# Antibody Fv design against a DUF4404 family protein

The target was a DUF4404 family protein from Chloroflexota.

Target sequence: MDDKHLDSLLEKVHAELQSVDRVDDEERKLLLDLEQDIQDLLDRAGKTPSILERMQRAVERFEVKYPTLTKLLSEVSAVLSNAGI

Starting Fv, numbered sequentially along each chain: VH: QVQLQESGPGLVKPSETLSLTCTVSGGGGLLAYWSWIRQPPGKGLEWIGYIDPREKTYYNPSLKSRVTISVDTAKNQFSLNLNSVTAADTAVYYCAREDSSLIRRVKVPLGMGVWGQGTPVTVSS VL: DIVMTQSPLSLPVTPGEPASMSCRSSQSLQVNEDNNSLDWYLQKPGQSPQLLIYLASTRASGVSDRFSGSGSGTNFTLKISRVEAEDVGVYYCMQDLNNLATFGPGTKVDIK

A model of the two together, with the target as the first chain:
């Protein structure tokens, strides 16, 4: 696994988060927690199982409304899972 | 396309509270910082403060004791309250949006890319 | 508090010629090896300010490549390669280090 590939995906996820508007309070909290997860992963500090769980919840919640975001989250999840967490 | 519009009374009496609202239209903004700036007649720009995505506020130290910035996400609005105004608070007041980005793995501000038209406020008896 | 200064405060220019102005900060604005938290804004007569440059040297979307920013640490320069009449206005630098923003006093650019 190439750290540059993961970092590129994380930067793309962050860019997609910048375009999000009109979400309810629970959705807002989930997406802001994901933004923190991106920072933690870039610092090599996050807890991968809990991050994967949040990413799965976000994919389920936003698959229709924000399909580009959820595609990128699925790609990040695959990279993290293949690396053996 | 993001647009910002300031609104509020154009005239405020000394010692009262100046209250302004910025209405946001257009997409995005989850990660944006929402700022207030003012410009007294014939003078330069003065940053008042901003509010971040988690509703934490940051204020100009010279104004901090008198200023409150808040957000109402349900109405797509953020607001400025400035207490105990004097003639020195006469200015055009602007709202602005600032985005951030990841650059070399660090979150950095990108500057205030979107500004409102400005609203003049006069403090006078 | 970070103090921002600009020079000159008044800059008469000739259309077609280059122009240059500087901004200084009382503390380093460096955020990492390559980036400084310094913006440039132009306020044309009767208009709201507009962002020209962020991170000291990156042009904002839609800004002419006649504008370039440079510098690091405490010393920054904005250059206009060929001045046009529409460039008239006041140019402000601004720092946003540590969530505390400060504008400089401005450089007023006028046609001679």
């Amino acid at each position: 696994m190439d750290d540059k590939h993961l970092d590129s995906l994380l930067e793309k996820v962050h860019a997609e988060l910048q375009s999000v508007d009109r979400v309810d309070d629970e959705e807002r909290k989930l997406l802001l927690d994901l933004e923190q997860d991106i920072q933690d992963l870039l610092d090599r500090a996050g807890k991968t199982p809990s991050i994967l769980e949040r990413m799965q919840r976000a994919v389920e919640r936003f698959e229709v409304k924000y399909p580009t975001l959820t595609k990128l989250l699925s790609e990040v999840s695959a990279v993290l899972s293949n690396a053996g967490i | 396309q993001v647009q910002l519009q300031e609104s509020g009374p154009g005239l405020v009496k000394p010692s009262e509270t100046l209250s302004l609202t910025c209405t946001v239209s257009g997409g995005g903004g989850l990660l944006a910082y929402w700022s207030w700036i003012r410009q007294p007649p014939g003078k330069g720009l003065e940053w008042i403060g901003y509010i971040d995505p988690r509703e934490k506020t940051y204020y100009n130290p010279s104004l901090k004791s008198r200023v409150t910035i808040s957000v109402d996400t349900a109405k797509n609005q953020f607001s400025l309250n400035l207490n105990s105004v004097t003639a020195a608070d006469t200015a055009v007041y602007y709202c602005a949006r600032e985005d951030s980005s990841l650059i070399r793995r660090v979150k950095v501000p990108l500057g205030m890319g979107v500004w409102g038209q400005g609203t003049p406020v006069t403090v006078s008896s | 508090d970070i103090v921002m200064t600009q020079s000159p405060l008044s800059l008469p220019v000739t259309p077609g010629e280059p122009a240059s102005m500087s901004c200084r900060s009382s503390q380093s604005l460096q955020v990492n090896e390559d980036n400084n938290s310094l913006d440039w804004y132009l306020q044309k007569p009767g208009q709201s300010p507009q962002l020209l440059i962020y991170l000291a040297s990156t042009r904002a979307s839609g800004v002419s490549d006649r504008f370039s920013g440079s510098g690091s640490g405490t010393n920054f320069t904005l250059k206009i390669s060929r001045v046009e009449a529409e460039d008239v206005g006041v140019y402000y630098c601004m720092q946003d280090l540590n969530n505390l923003a400060t504008f400089g006093p401005g450089t007023k650019v006028d046609i001679k």

All structures and effects on binding described here were computed predictions, not measurements.

## The VH CDR-H3 and CDR-H2 contacts

In trial 1, with VH L102E installed, the Fv was predicted to be an inferior binder to the starting design. The leucine had rested against target E11, H14 and L42, whereas glutamate made only a backbone hydrogen bond to target Q39. VH R105 also lost its salt bridge to target D7. A carboxylate probably suited this partly nonpolar, partly acidic patch poorly.

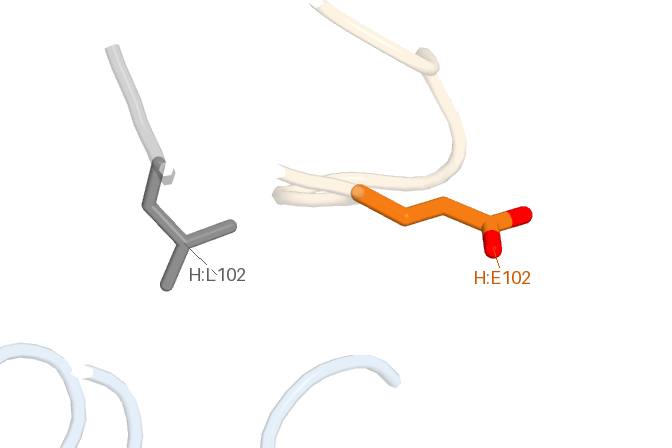
VH L102E, with the old binder laid onto the new pose and no target residue near enough to draw (close-ups show old side chains gray, new ones orange and target residues blue). Here and below, any dashes link polar atoms that lie close in one sampled model; some don't hold up in repeat predictions, and the text doesn't count them.

Upon VH D99T in trial 2, the complex was predicted to form less readily. The aspartate had no stable target contact, and threonine only grazed target Q18. Packing was lost between VH L31 and target H14 and between VH L102 and target E11, suggesting an indirect effect on loop shape.

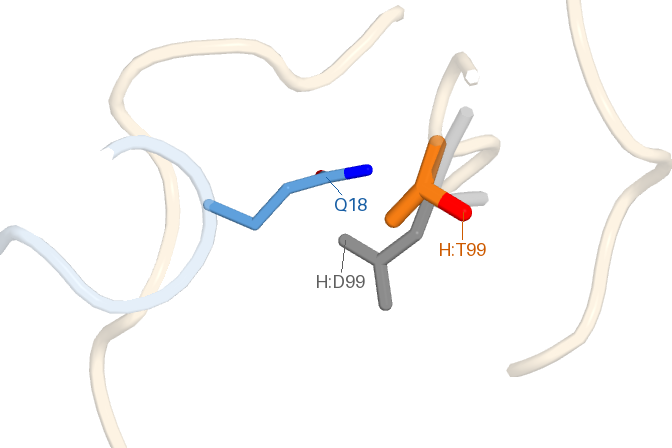
VH D99T beside target Q18.

Versus the starting design, the VH R54S and S101T variant of trial 3 was predicted to be the weaker binder. Serine gave up the arginine's salt bridge to target E35, along with its packing and hydrogen bond at target L32. VH position 101 stayed peripheral, so the lost arginine was the likelier cause.

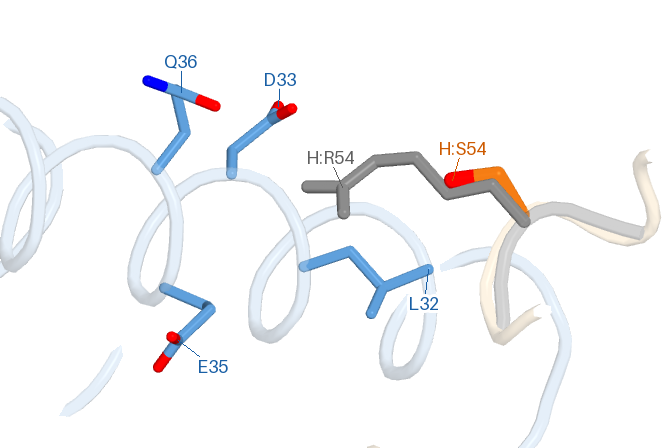
VH R54S with target L32, D33, E35 and Q36.

When the Fv underwent VH P53Y and S100T in trial 4, its complex was expected to form more readily, and this variant replaced the start as the working design. Tyrosine kept the backbone hydrogen bond to target R28, lay against target L32 and E35, and hydrogen-bonded to that glutamate. Threonine added side-chain hydrogen bonds to target H14 and Q18, while VH L31, A32 and D99 gained contacts with the same glutamine. Either substitution could have contributed.

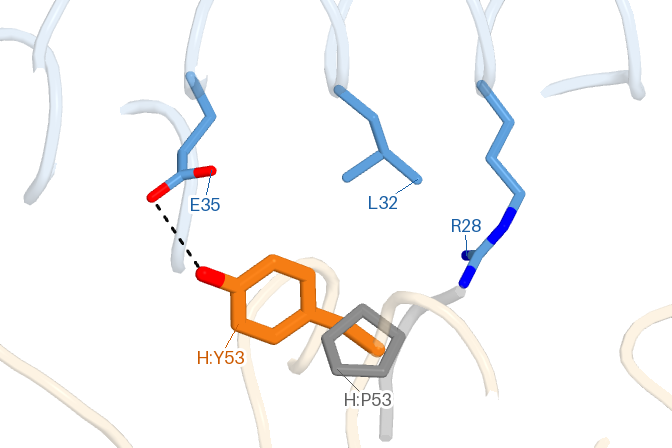
VH P53Y with target R28, L32 and E35.

## The VH loops across the target's helices

With VH R54F, D99P and L102S, trial 5 ranked far below the working design in predicted binding. The Fv could not be placed reliably, so its new contacts were unknown. The replaced residues had supplied a salt bridge to target E35 and packing against target L10, E11, H14, Q18, L32 and L42.

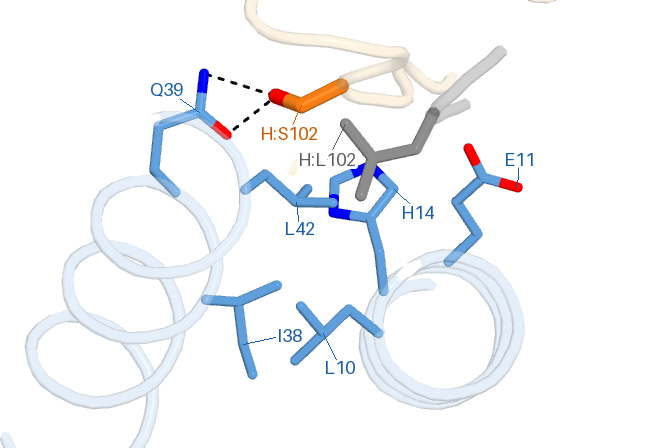
VH L102S with target L10, E11, H14, I38, Q39 and L42.

Trial 6 combined VH G28M, L30I and R105W, which greatly weakened predicted affinity. Methionine lost the glycine's backbone hydrogen bond to target D21, isoleucine no longer reached target V20 or L32, and tryptophan could not keep the salt bridge to target D7. Backbone bonds from VH G29, L31 and A32 to target Q18 also disappeared, suggesting that CDR-H1 had shifted.

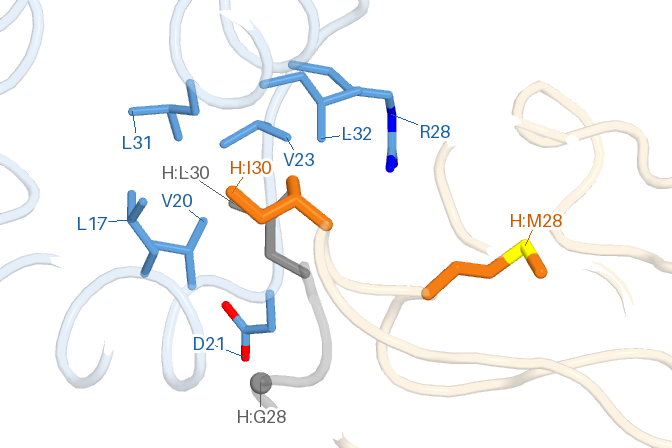
VH L30I and G28M with target L17, V20, D21, V23, R28, L31 and L32.

With VH L31V, R54K and L102Y installed in trial 7, the Fv was predicted to be a roughly equivalent binder, and the working design stayed unchanged. Valine lost contact with target H14, and lysine exchanged target L32 and E35 for a hydrogen bond to target Q36. Tyrosine kept most of the leucine's packing, reached target I38 and hydrogen-bonded to target E35, perhaps offsetting those losses.

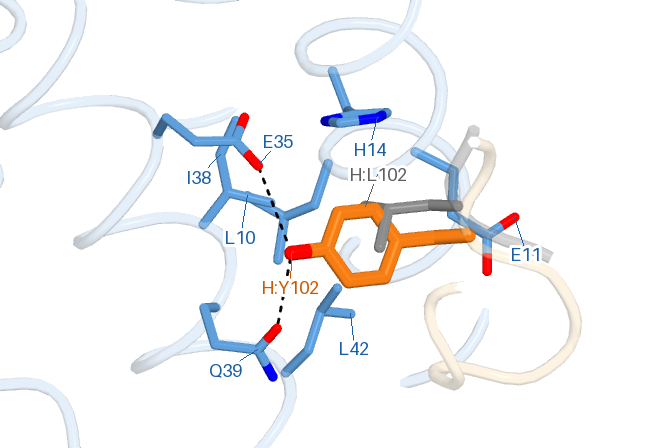
VH L102Y with target L10, E11, H14, E35, I38, Q39 and L42.

Upon VH G27Y, Y53K and R105I in trial 8, the complex was predicted to form far less readily. No dependable model of it emerged. The glycine had been marginal to the interface, but the tyrosine had bonded to target E35 and the arginine to target D7, so their removal plausibly mattered.

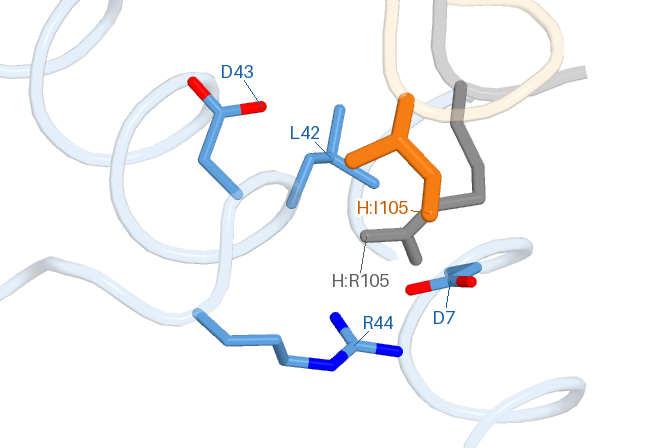
VH R105I with target D7, L42, D43 and R44.

## VH CDR-H1 and the surface around target Q18

Versus the working design, the VH L30F variant of trial 9 was predicted to be the stronger binder and was carried forward. Phenylalanine kept the leucine's contacts with target L17, V20, R28, L31 and L32 and added target Q18. Its backbone hydrogen bond moved from target V20 to Q18. The larger ring probably filled this mostly hydrophobic pocket more completely.

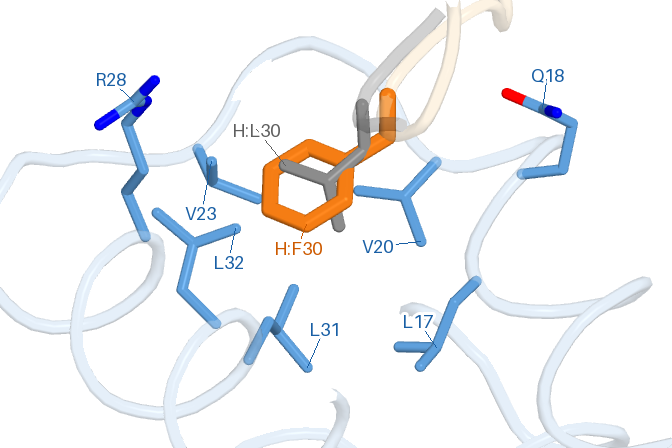
VH L30F with target L17, Q18, V20, V23, R28, L31 and L32.

When the Fv underwent VH A32S, S101G and L102I in trial 10, its complex was expected to form more readily, and all three entered the working design. Serine bonded to target Q18 through its hydroxyl, where alanine had used its backbone. VH D99 gained a hydrogen bond to that glutamine, although VH F30 stopped packing against it. Glycine stayed peripheral, and isoleucine held target E11, H14 and L42 but not L10. The richer polar network may explain the gain, though no substitution was tested alone.

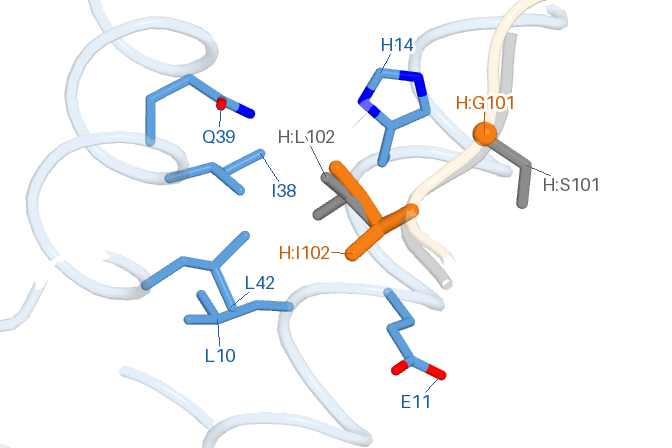
VH L102I and S101G with target L10, E11, H14, I38, Q39 and L42.

With VH G28S and Y53L, trial 11 fell far below the working design in predicted binding. Serine lost the backbone bond to target D21, as methionine had, and VH G29 and F30 lost theirs to target Q18. The loop may have needed glycine's backbone freedom. Leucine still touched target L32 but lacked the tyrosine's hydrogen bonds to target R28 and E35.

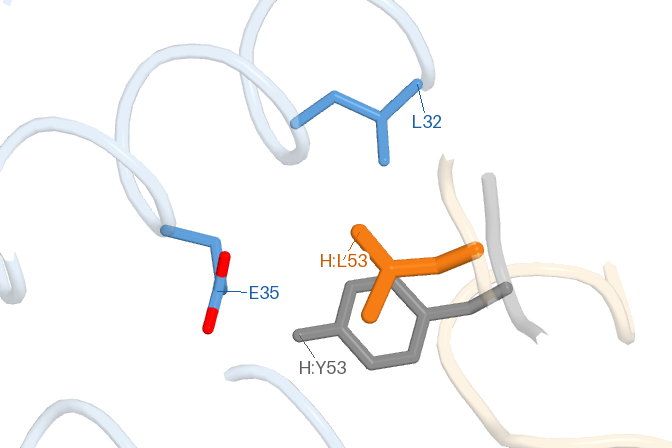
VH Y53L with target L32 and E35.

Trial 12 restored two starting residues through VH F30L and Y53P, which weakened predicted affinity. Leucine occupied the same pocket without the backbone bond to target Q18. Proline kept the bond to target R28 but gave up target L32 and E35. This was consistent with both aromatic residues contributing, without separating them.

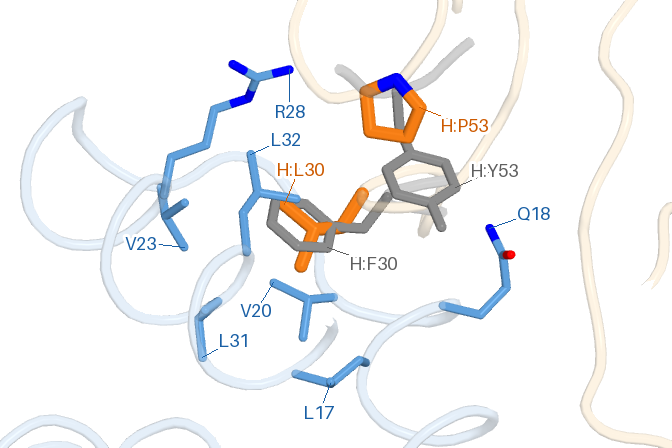
VH F30L and Y53P with target L17, Q18, V20, V23, R28, L31 and L32.

With VH G101I installed in trial 13, the Fv was predicted to be an inferior binder. Both residues only brushed target H14, so direct contacts did not explain the result. VH R105 lost its hydrogen bond to the backbone of target L42, hinting that the branched side chain had altered CDR-H3.

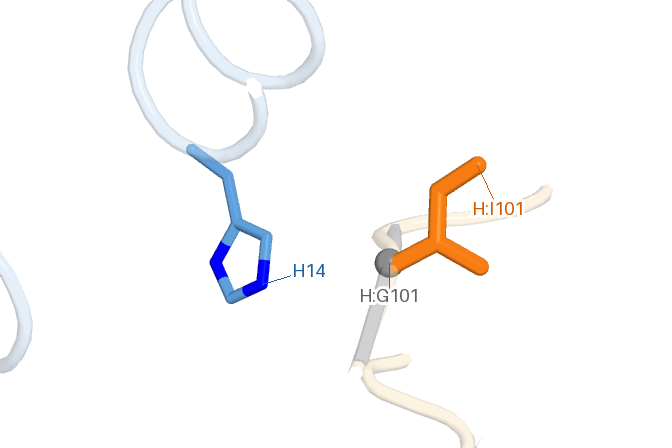
VH G101I beside target H14.

Upon VH G29D in trial 14, the complex was predicted to form far less readily. The glycine's backbone had paired with that of target Q18, whereas aspartate merely skimmed target V20. A side chain here probably disfavored the required loop shape, and negative charge on an already acidic surface may have added to the cost.

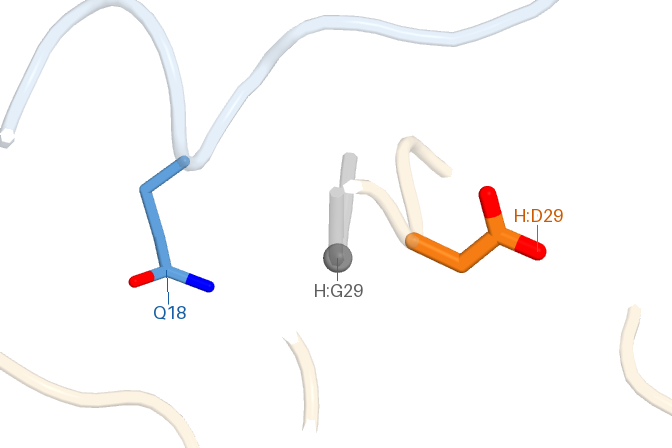
VH G29D beside target Q18.

## VH contacts around target E35, H14 and Q18

Versus the working design, the VH R54K and G101N variant of trial 15 was predicted to be the weaker binder. Lysine kept the charge but lost target L32 and E35, only approaching target Q36. Asparagine remained at the fringe of target H14. Arginine's reach and guanidinium group seemed to matter, and unlike in trial 7, no new tyrosine was present to compensate.

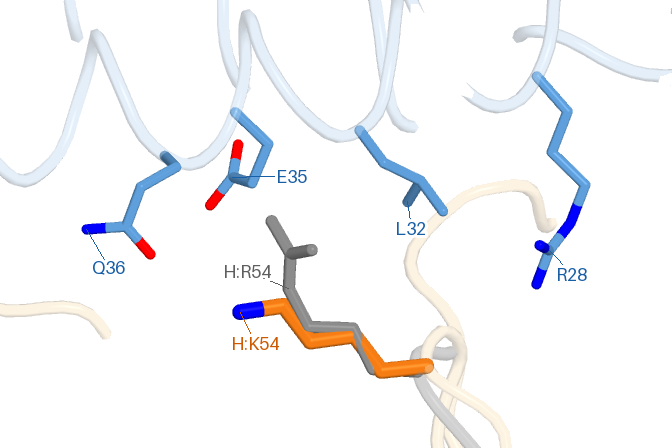
VH R54K with target R28, L32, E35 and Q36.

When the Fv underwent VH F30L, R104G and K107L in trial 16, its complex was expected to form less readily. VH L30 lost packing against target V20, while VH position 104 remained marginal. Target E35 lost its salt bridge to VH K107 and also its bonds to VH Y53 and R54, which switched to target Q39 and Q36, respectively. The lysine may have helped organize this cluster.

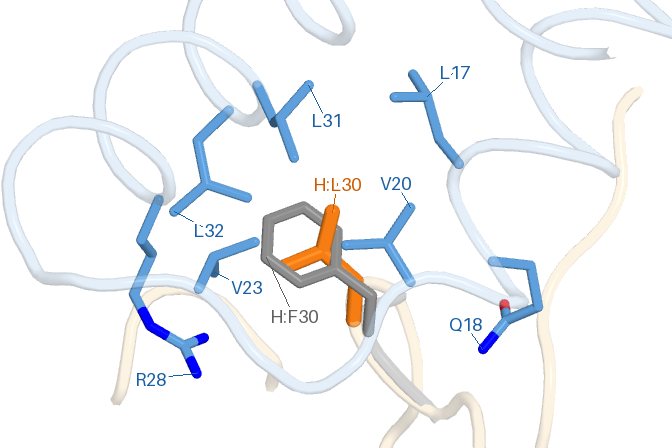
VH F30L with target L17, Q18, V20, V23, R28, L31 and L32.

With VH R54S, T100S and G101S, trial 17 ranked far below the working design in predicted binding. VH S54 made no lasting contact, and target E35 lost both the arginine's salt bridge and the hydrogen bond from VH Y53. VH S100 kept its bonds to target H14 but lost the side-chain bond to target Q18, and VH S101 added no contact. Weakening both polar sites together may explain the large drop.

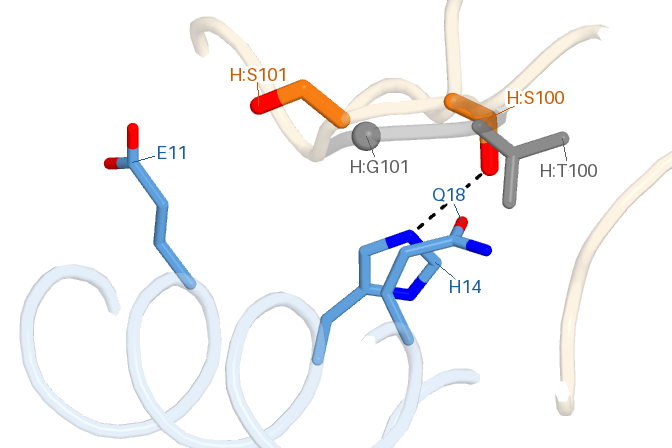
VH T100S and G101S with target E11, H14 and Q18.

Trial 18 paired VH F30V with S32I, which greatly weakened predicted affinity. The smaller valine packed against only target R28 and L31, probably leaving the pocket underfilled. Isoleucine touched target Q18 without the serine's hydrogen bond, and VH G29 and D99 lost their hydrogen bonds to that glutamine too.

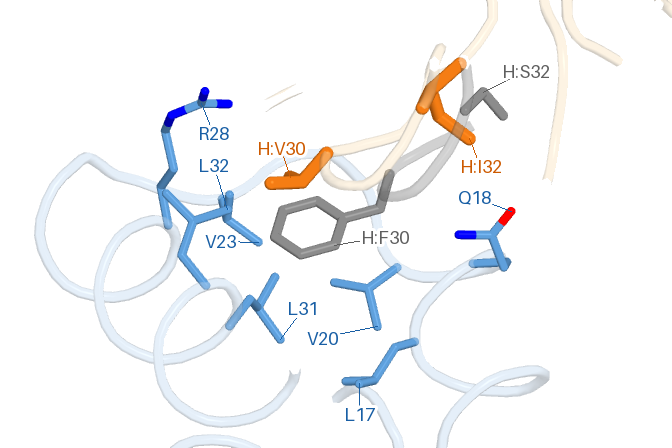
VH F30V and S32I with target L17, Q18, V20, V23, R28, L31 and L32.

## The whole interface

The best design came from trial 10 and was predicted to bind far better than the start, with a confidently modelled interface. It carried VH L30F, A32S, P53Y, S100T, S101G and L102I. VL was unchanged, and VH supplied the contacts.

Final Fv: VH: QVQLQESGPGLVKPSETLSLTCTVSGGGGFLSYWSWIRQPPGKGLEWIGYIDYREKTYYNPSLKSRVTISVDTAKNQFSLNLNSVTAADTAVYYCAREDTGIIRRVKVPLGMGVWGQGTPVTVSS VL: DIVMTQSPLSLPVTPGEPASMSCRSSQSLQVNEDNNSLDWYLQKPGQSPQLLIYLASTRASGVSDRFSGSGSGTNFTLKISRVEAEDVGVYYCMQDLNNLATFGPGTKVDIK

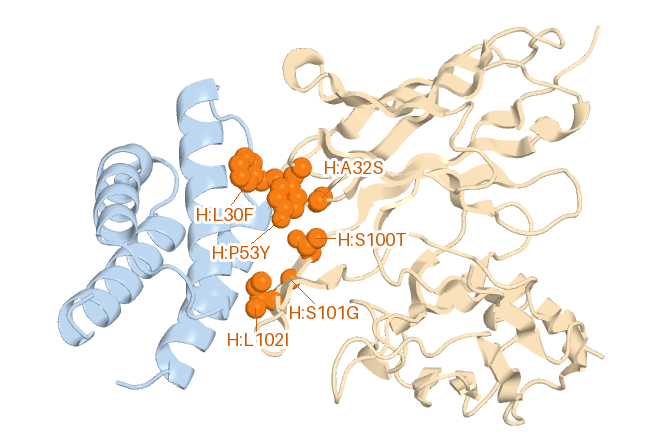
The final complex, with the target pale blue, the binder pale orange and side chains that differ from the start as orange spheres.

The predictions favored a large hydrophobic residue at VH position 30, best of those tried phenylalanine, in the pocket of target L17, V20, R28, L31 and L32, with VH L31 packed alongside. At VH position 102 they favored isoleucine or leucine against target E11, H14 and L42, and tolerated tyrosine in one combination.

Among polar contacts, they favored VH S32, D99 and T100 hydrogen-bonding to target Q18, and VH Y53, R54 and K107 converging on target E35. VH R105 paired with target D7. Much of this evidence came from combined substitutions, so individual contributions remained uncertain.

The predictions also favored glycine at VH positions 29 and 101, and probably 28. They argued against adding side chains at those sites, placing valine or isoleucine at VH position 30, putting an acidic or small polar residue at VH position 102, or removing the partners of target E35 without replacement.